# Designing a minibinder against an HTH iclR-type domain

The target is an HTH iclR-type domain-containing protein from unclassified Candidatus Micrarchaeota.

Target sequence: MTHARQKETSRARLTLDSEVLAKLDSGQFTLYDFLSMAFPFSEEKRRDAMRVLESVQKEPKSFKTLRDELGVPKSALFYLLLALSNAGLVEKEAGKSNAYRLSGVFSANLGKMARWWASRLD

Starting binder: MPLSPEGRAMADAMAKEMVSGFGYNVDEIDSPDGETVRAAYEGFKLFFSRILERPEEEQAARQ

A model of the two together, with the target as the first chain:
């Protein structure tokens, strides 16, 4: 339940929670909905995260290329990529490449949790 | 729909892992200065709770 003192933040969060539940129930949950949970108070970070993920989905891209595409400060992109990497959504290619690509780590971790719960239903 | 104690513990653990992965300090969830990490944590906890809870129509009927 939201507090009156946090009226603007609480209203936005309640709206998001309502939309998340409805979308999960209907199977219409999107990547943006997911990122809204990760960045609850920054639409800019959500959009930048979306742009990074969509961009590297097309092909792996360097830090410089991503910075040029997004037009954001170097430090903002650095911390965004670090957060996405720590969450298992992107990874830096090994070897001589300086490119970032989508990572399967997040998906693999969700699979482990789903299998764990399924085993409880036996 | 209420989760079992095991389901609640799992949703809590998954939410903490997620916010940690995004670079938040999970120790700040209960801090007065932790509004952002707490909001992210509550969102992820709700997300994982719904995923874990949905398999039983009979549980919905018991509310």
């Amino acid at each position: 339940m939201t507090h009156a003192r946090q009226k603007e933040t609480s209203r936005a969060r309640l709206t998001l929670d309502s939309e998340v539940l409805a979308k999960l129930d209907s199977g219409q949950f999107t990547l943006y909905d997911f990122l809204s949970m990760a960045f609850p108070f920054s639409e800019e970070k959500r959009r930048d995260a979306m742009r990074v993920l969509e961009s590297v989905q097309k092909e792996p891209k360097s830090f410089k290329t991503l910075r040029d595409e997004l037009g954001v400060p170097k430090s903002a992109l650095f911390y965004l990529l670090l957060a996405l990497s720590n969450a298992g959504l992107v990874e830096k290619e090994a070897g001589k490449s300086n490119a970032y690509r989508l990572s399967g780590v997040f998906s693999a971790n969700l699979g482990k949790m789903a299998r764990w719960w399924a085993s409880r239903l036996d | 729909m209420p989760l079992s104690p095991e389901g609640r513990a799992m949703a809590d653990a998954m939410a903490k892992e997620m916010v940690s992965g995004f670079g938040y300090n999970v120790d700040e969830i209960d801090s007065p200065d932790g509004e952002t990490v707490r909001a992210a944590y509550e969102g992820f906890k709700l997300f994982f709770s719904r995923i874990l809870e949905r398999p039983e129509e009979e549980q919905a009927a018991r509310q």

Every structure here, and every gain, loss or tie, is a computational estimate rather than a measurement.

## Helix 1 beside the target's Asn86

The first candidate is Gly21Ala, in the binder's helix 1. The starting design has no reliable docking arrangement, so the glycine has no contacts to report. The variant is predicted to bind the target better and becomes the running best. Ala21 rests against the target's Asn86 and Ala87, with a backbone hydrogen bond to Asn86. Alanine likely steadies the helix while adding a little nonpolar surface.

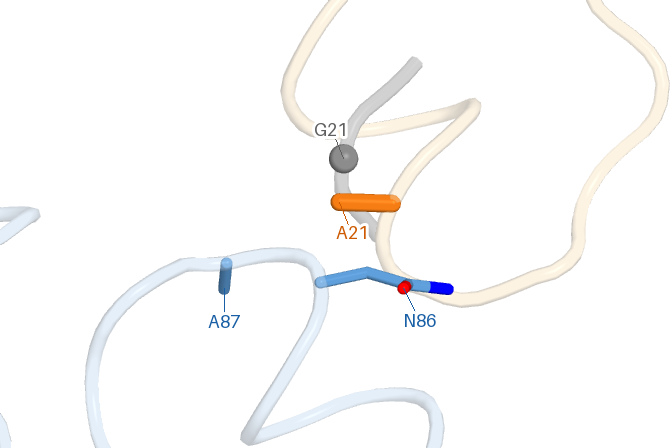
Gly21Ala beside Asn86 and Ala87, with the old side chain gray, the new one orange and target residues blue. Here and below, any dashes link polar atoms that lie close in one sampled model; a bond that most other predictions lack is treated as absent in the text.

## Helix 2 and the hydrophobic face

Ile51Val shortens a helix 2 residue that touches the target's Met113. Against the running best, predicted binding is a tie, so Ile51 stays. Valine has no lasting contact, while the binder's Leu46 picks up the target's Leu21. Either that compensates or the Met113 contact matters little.

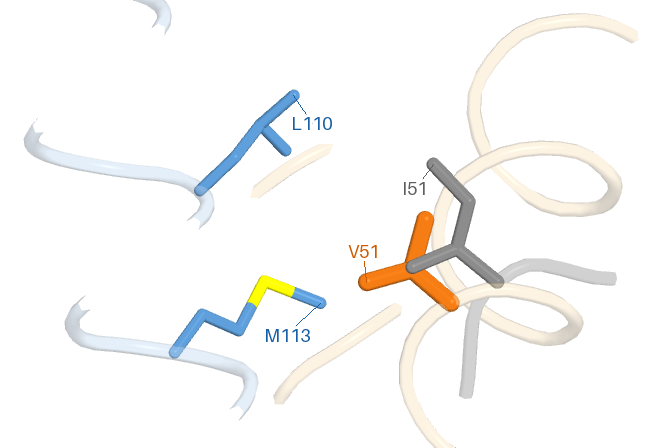
Ile51Val near the target's Leu110 and Met113.

Glu35Gln/Pro55Val changes a glutamate lying against the target's Phe41 and a proline that only grazes its Ala114 and Trp117. The modelled complex is far tighter, and both swaps carry forward. Val55 sits on Ala114, Trp117 and Ala118, while Gln35 hardly reaches Phe41. The binder's Glu6 and Met10 also settle onto Trp117, though Glu6 loses a salt bridge. Removing a helical proline and covering a nonpolar patch is a plausible explanation, but neither swap is tested alone.

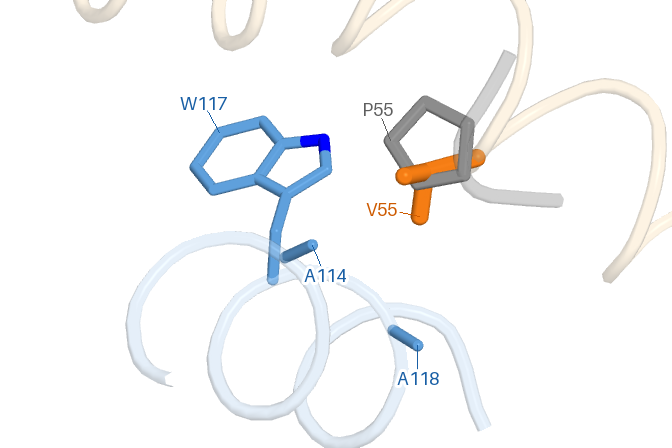
Pro55Val with the target's Ala114, Trp117 and Ala118.

Phe47Val removes a ring that contacts the target's Leu24, Phe29, Phe34, Met37 and Phe106. This variant is predicted to bind better, and it is kept. Val47 retains only Leu24, Phe29 and Met37, and other binder residues lose hold of Leu110 and Met113. Lost contacts don't explain a gain, though the ring may be too bulky for this spot.

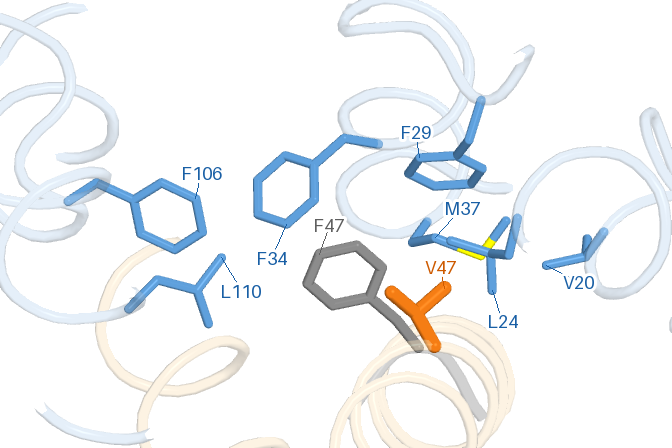
Phe47Val among the target's Leu24, Phe29, Phe34, Met37 and Phe106.

In Glu6Met/Phe44Trp/Glu56Leu, the outgoing Glu6 touches the target's Trp117, Phe44 covers its Phe34, Met37 and Ala38, and Glu56 hydrogen-bonds to Trp117 and touches Leu121. Predicted binding favors the running best by a wide margin. Met6 adds the target's Arg120 and Trp44 adds a hydrogen bond to the Phe34 backbone, but Leu56 cannot bond to Trp117, and the binder's Met18, Phe22 and Ala40 shed contacts. The lost bond and the larger ring are both suspects.

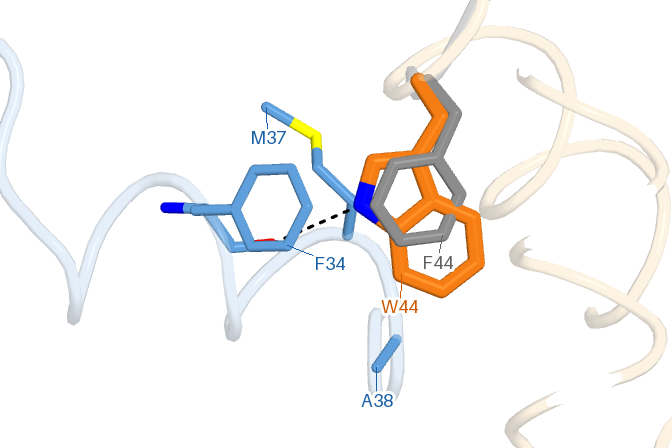
Phe44Trp against the target's Phe34, Met37 and Ala38.

## The C-terminal end, the loop and position 47

Glu53Gln/Gln59Ala pairs a residue with no stable target contact and one lying on the target's Ala118 and Leu121. The complex is predicted to be tighter, so this is the new running best. Gln53 remains uninvolved, Ala59 keeps only Leu121, and the binder's Met14 recovers the target's Met113. Alanine's preference for helices could help, as could the removed charge, but the contacts don't settle it.

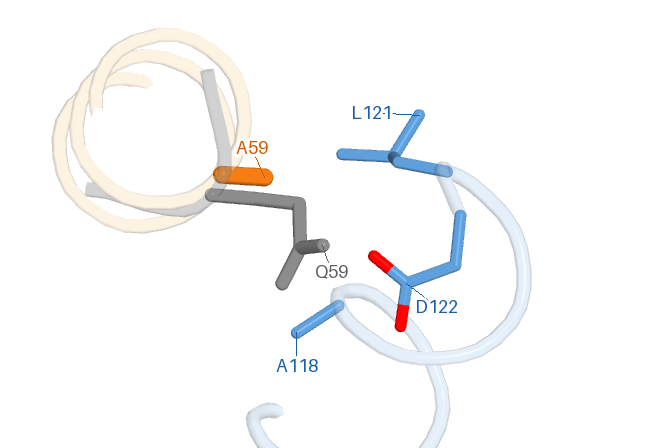
Gln59Ala near the target's Ala118, Leu121 and Asp122.

Asn25Asp alters a binder loop residue that makes no steady contact. The variant is expected to bind about equally and is not adopted. Aspartate also stays clear of the target, which likely explains why its charge matters so little.

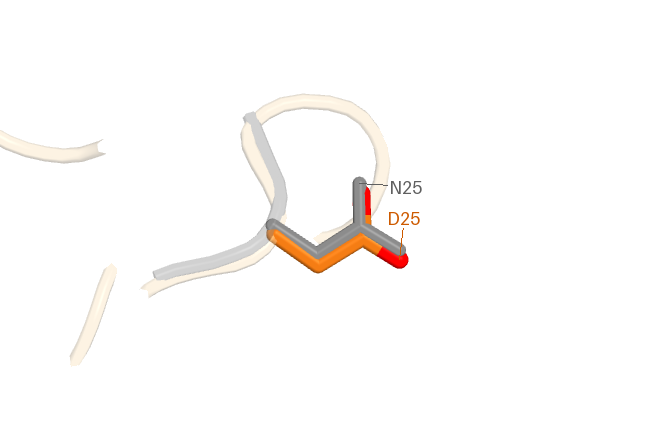
Asn25Asp, with no target residue near enough to draw.

Ala13Ile/Glu17Asp/Val47Ile combines two helix 1 positions lacking stable contacts with the valine that now touches the target's Leu24 and Phe29. The predicted advantage goes to the variant, and all three swaps stay. The binder's Ile13 and Asp17 remain off the interface, while Ile47 extends to the target's Phe34. Isoleucine may fill the space better than valine without phenylalanine's bulk, although its contribution isn't isolated.

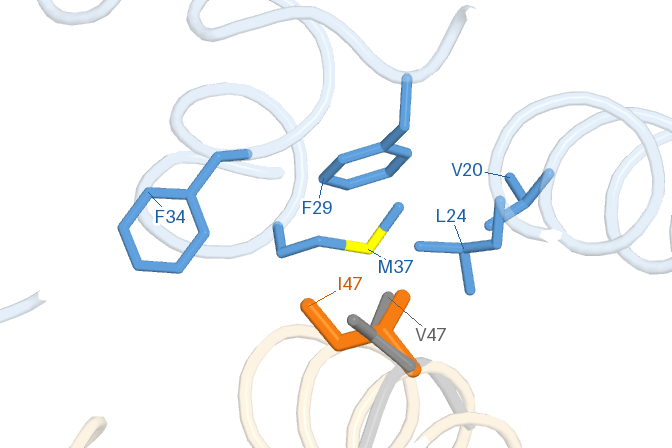
Val47Ile with the target's Leu24, Phe29 and Phe34.

## The patches around the target's Asp25 and Ala87

Arg50Val replaces a helix 2 arginine that lies along the target's Leu21 and Leu24 and forms a salt bridge with its Asp25. The modelled complex is much weaker than the running best. Val50 still touches both leucines, but the salt bridge is gone, and the binder's Ile47 slips from Leu24 and Phe34 to Met37. The site seems to need both parts of arginine: a long stem for the leucines and a positive tip for the aspartate.

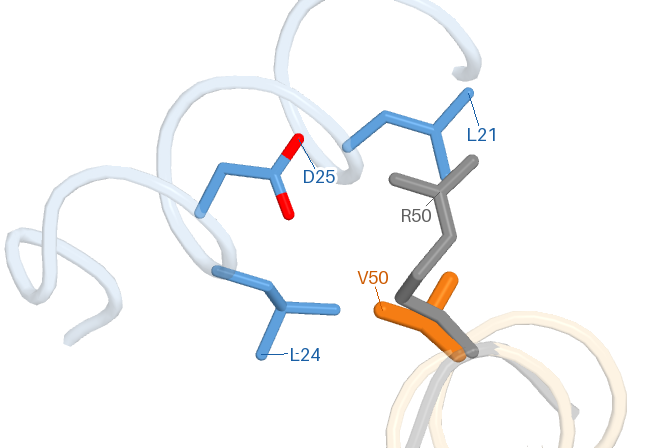
Arg50Val beside the target's Leu21, Leu24 and Asp25.

Ala21Glu/Glu56Tyr changes the alanine against the target's Asn86 and Ala87, along with the glutamate at its Trp117 and Leu121. This variant is predicted to bind far worse. No dependable binding geometry emerges, so there are no new contacts to read. Glutamate may crowd position 21, and tyrosine may disturb the Trp117 hydrogen bond.

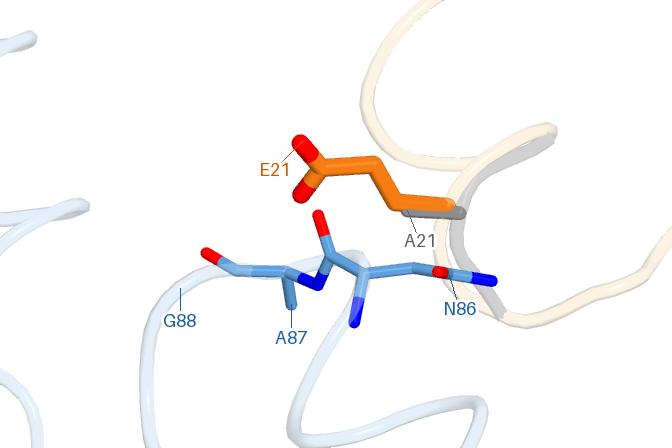
Ala21Glu, overlaid on the earlier design's pose, by the target's Asn86, Ala87 and Gly88.

Ala21Ile/Arg50Tyr takes the same alanine, with its backbone bond to Asn86, and the arginine paired with the target's Asp25. In predicted binding, the running best is far ahead. Ile21 touches Asn86 and Ala87 but loses the backbone bond. Tyr50 hydrogen-bonds to Asp25 and the Leu24 backbone, yet offers no charge and leaves the target's Leu21. The binder's Met18 and Phe22 also come off Phe34, suggesting that helix 1 is less well seated.

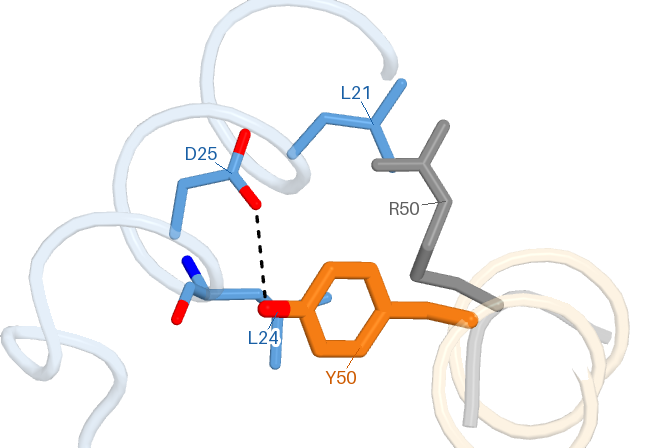
Arg50Tyr with the target's Leu21, Leu24 and Asp25.

Met18Leu/Phe22Met concerns two helix 1 residues that share the target's Phe34 and Ala87. Met18 also reaches Phe106, and Phe22 reaches Ala38, Phe39 and Ala83. The complex is expected to be much looser. The binder changes position, Leu18 loses Phe106, and Met22 holds only Phe39 and Ala83. Both replacements are hydrophobic, so the likely issue is shape: methionine's reach, phenylalanine's broad face, or both.

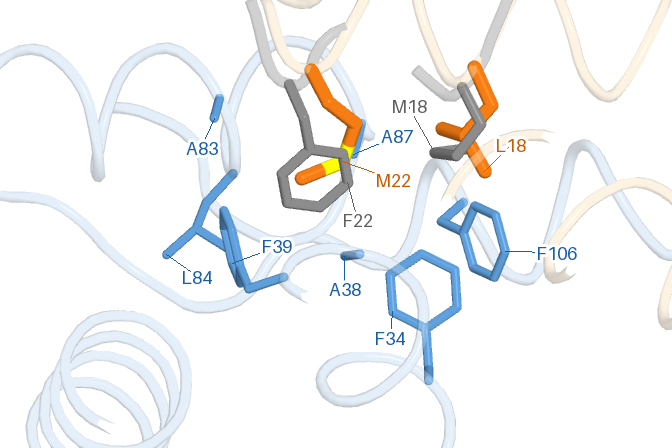
Met18Leu and Phe22Met among the target's Phe34, Ala38, Phe39, Ala83, Ala87 and Phe106.

Ala21Leu changes only the alanine resting on the target's Asn86 and Ala87. The variant is predicted to bind far worse, and it has no trustworthy placement on the target. Since leucine is also nonpolar and helix-friendly, size is the likely problem. That fits the glutamate and isoleucine candidates too: there seems to be room for a methyl group and little more.

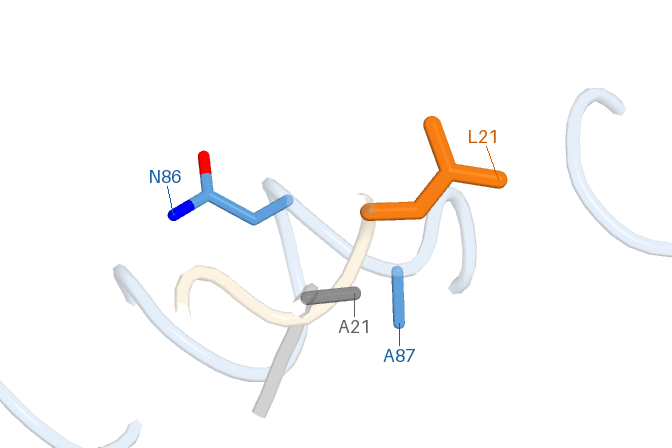
Ala21Leu next to the target's Asn86 and Ala87.

## Along helix 2 to the tail

Phe44Met/Arg54Tyr/Gln63Asn replaces the ring on the target's Phe34, Met37 and Ala38, another arginine salt-bridged to its Asp25, and the terminal glutamine hydrogen-bonded to its Asp122. The prediction strongly favors the running best. Met44 keeps the same neighbors, but Tyr54 offers Asp25 only a hydrogen bond, and the shorter Asn63 makes no lasting contact. The binder's Ile47 also leaves Leu24 and Phe34. Weaker polar anchoring may contribute, but the swaps can't be separated.

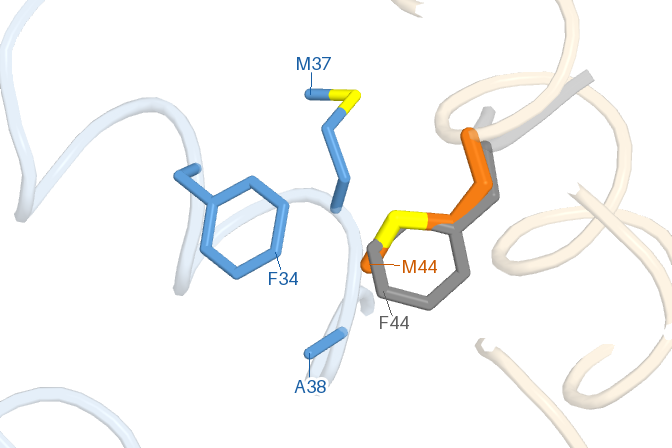
Phe44Met against the target's Phe34, Met37 and Ala38.

Met10Glu/Phe44Tyr/Arg50Tyr changes that same ring, the arginine across the target's Leu21, Leu24 and Asp25, and a helix 1 methionine covering its Met113, Trp116 and Trp117. The modelled complex binds far less tightly. Glu10 retains only Trp117, Tyr44 adds hydrogen bonds to the Phe34 and Ala38 backbone, and Tyr50 again trades the salt bridge for hydrogen bonds. These apparently cannot make up for the lost ion pair and a charge placed on a greasy patch.

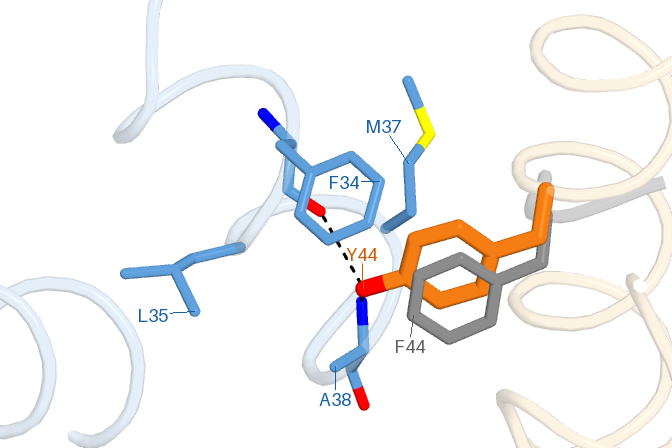
Phe44Tyr with the target's Phe34, Leu35, Met37 and Ala38.

In Thr36Leu/Gly43Ile/Glu56Met, the old threonine touches the target's Pro40 and Phe41, the glycine just brushes its Met37, and the glutamate bonds to its Trp117. The variant is expected to bind far worse, and no convincing complex emerges. Added bulk at 36 or 43 could hold helix 2 away, and methionine is a poor substitute for a carboxylate as a hydrogen bond acceptor.

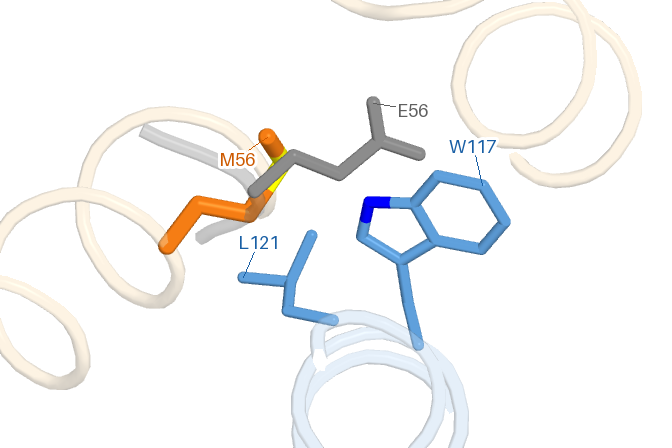
Glu56Met near the target's Trp117 and Leu121.

Phe48Met swaps a ring that only skims the target's Phe106 and Leu110. The predicted advantage lies with the running best. Met48 makes just a glancing contact with Leu110. Such light contacts explain little, so the ring may instead support the binder's own fold.

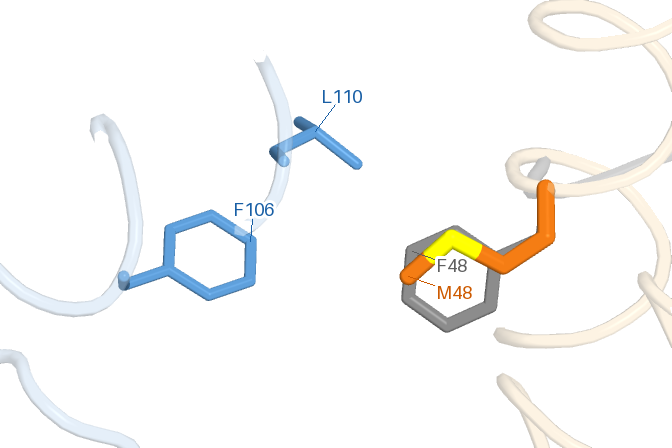
Phe48Met beside the target's Phe106 and Leu110.

Leu52Tyr replaces a leucine lying on the target's Trp117. The complex is predicted to be less tight than the running best. Tyr52 moves to the target's Met113, which the binder's Met14 no longer touches. The larger ring seems to displace a neighbor while giving up the tryptophan.

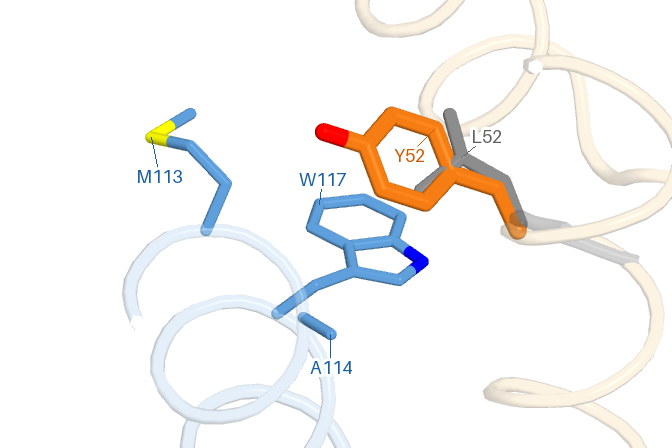
Leu52Tyr with the target's Met113, Ala114 and Trp117.

Ala40Leu/Leu52Val/Glu56Arg changes the alanine against the target's Pro40, the leucine on its Trp117 and the glutamate bonded to that tryptophan. This variant is predicted to bind far worse, and its position on the target is unresolved. Leucine may crowd Pro40, valine may fall short of Trp117, and arginine's tip cannot accept the tryptophan's hydrogen bond.

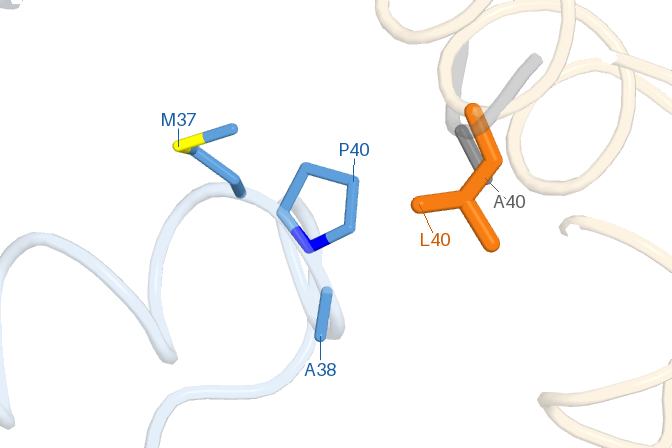
Ala40Leu near the target's Met37, Ala38 and Pro40.

## The interface as a whole

The overall best is the Ala13Ile/Glu17Asp/Val47Ile candidate, which also carries Gly21Ala, Glu35Gln, Glu53Gln, Pro55Val and Gln59Ala. It is predicted to bind far better than the start, with a confidently modelled interface.

Final binder: MPLSPEGRAMADIMAKDMVSAFGYNVDEIDSPDGQTVRAAYEGFKLIFSRILQRVEEEAAARQ

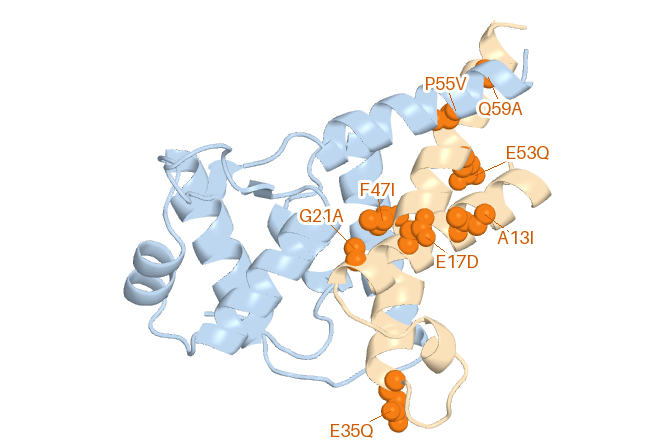
The final complex, with the target pale blue, the binder pale orange and side chains that differ from the start as orange spheres.

The predictions favor a closely fitted hydrophobic surface with polar anchors at its edges. The binder's Met18, Phe22 and Phe44 surround the target's Phe34, and position 47 prefers a branched aliphatic residue to a ring. Met10, Leu52 and Val55 cover the target's Trp117. Position 21 favors alanine against the target's Asn86 and Ala87.

Among the polar anchors, the best evidence is for a long, positive side chain at 50, facing the target's Asp25. Arg54 at that aspartate and Glu56 at Trp117 also look worth keeping, as does Phe44, although these are only ever changed alongside other swaps.

The predictions argue against extra bulk at 21 or 52, replacing Phe48 with methionine, and trading salt bridges for neutral hydrogen bonds. Less certainly, they disfavor proline at 55, a charge at 10 and larger residues at 36, 40 or 43. On this target, fit appears to matter more than simply adding contacts.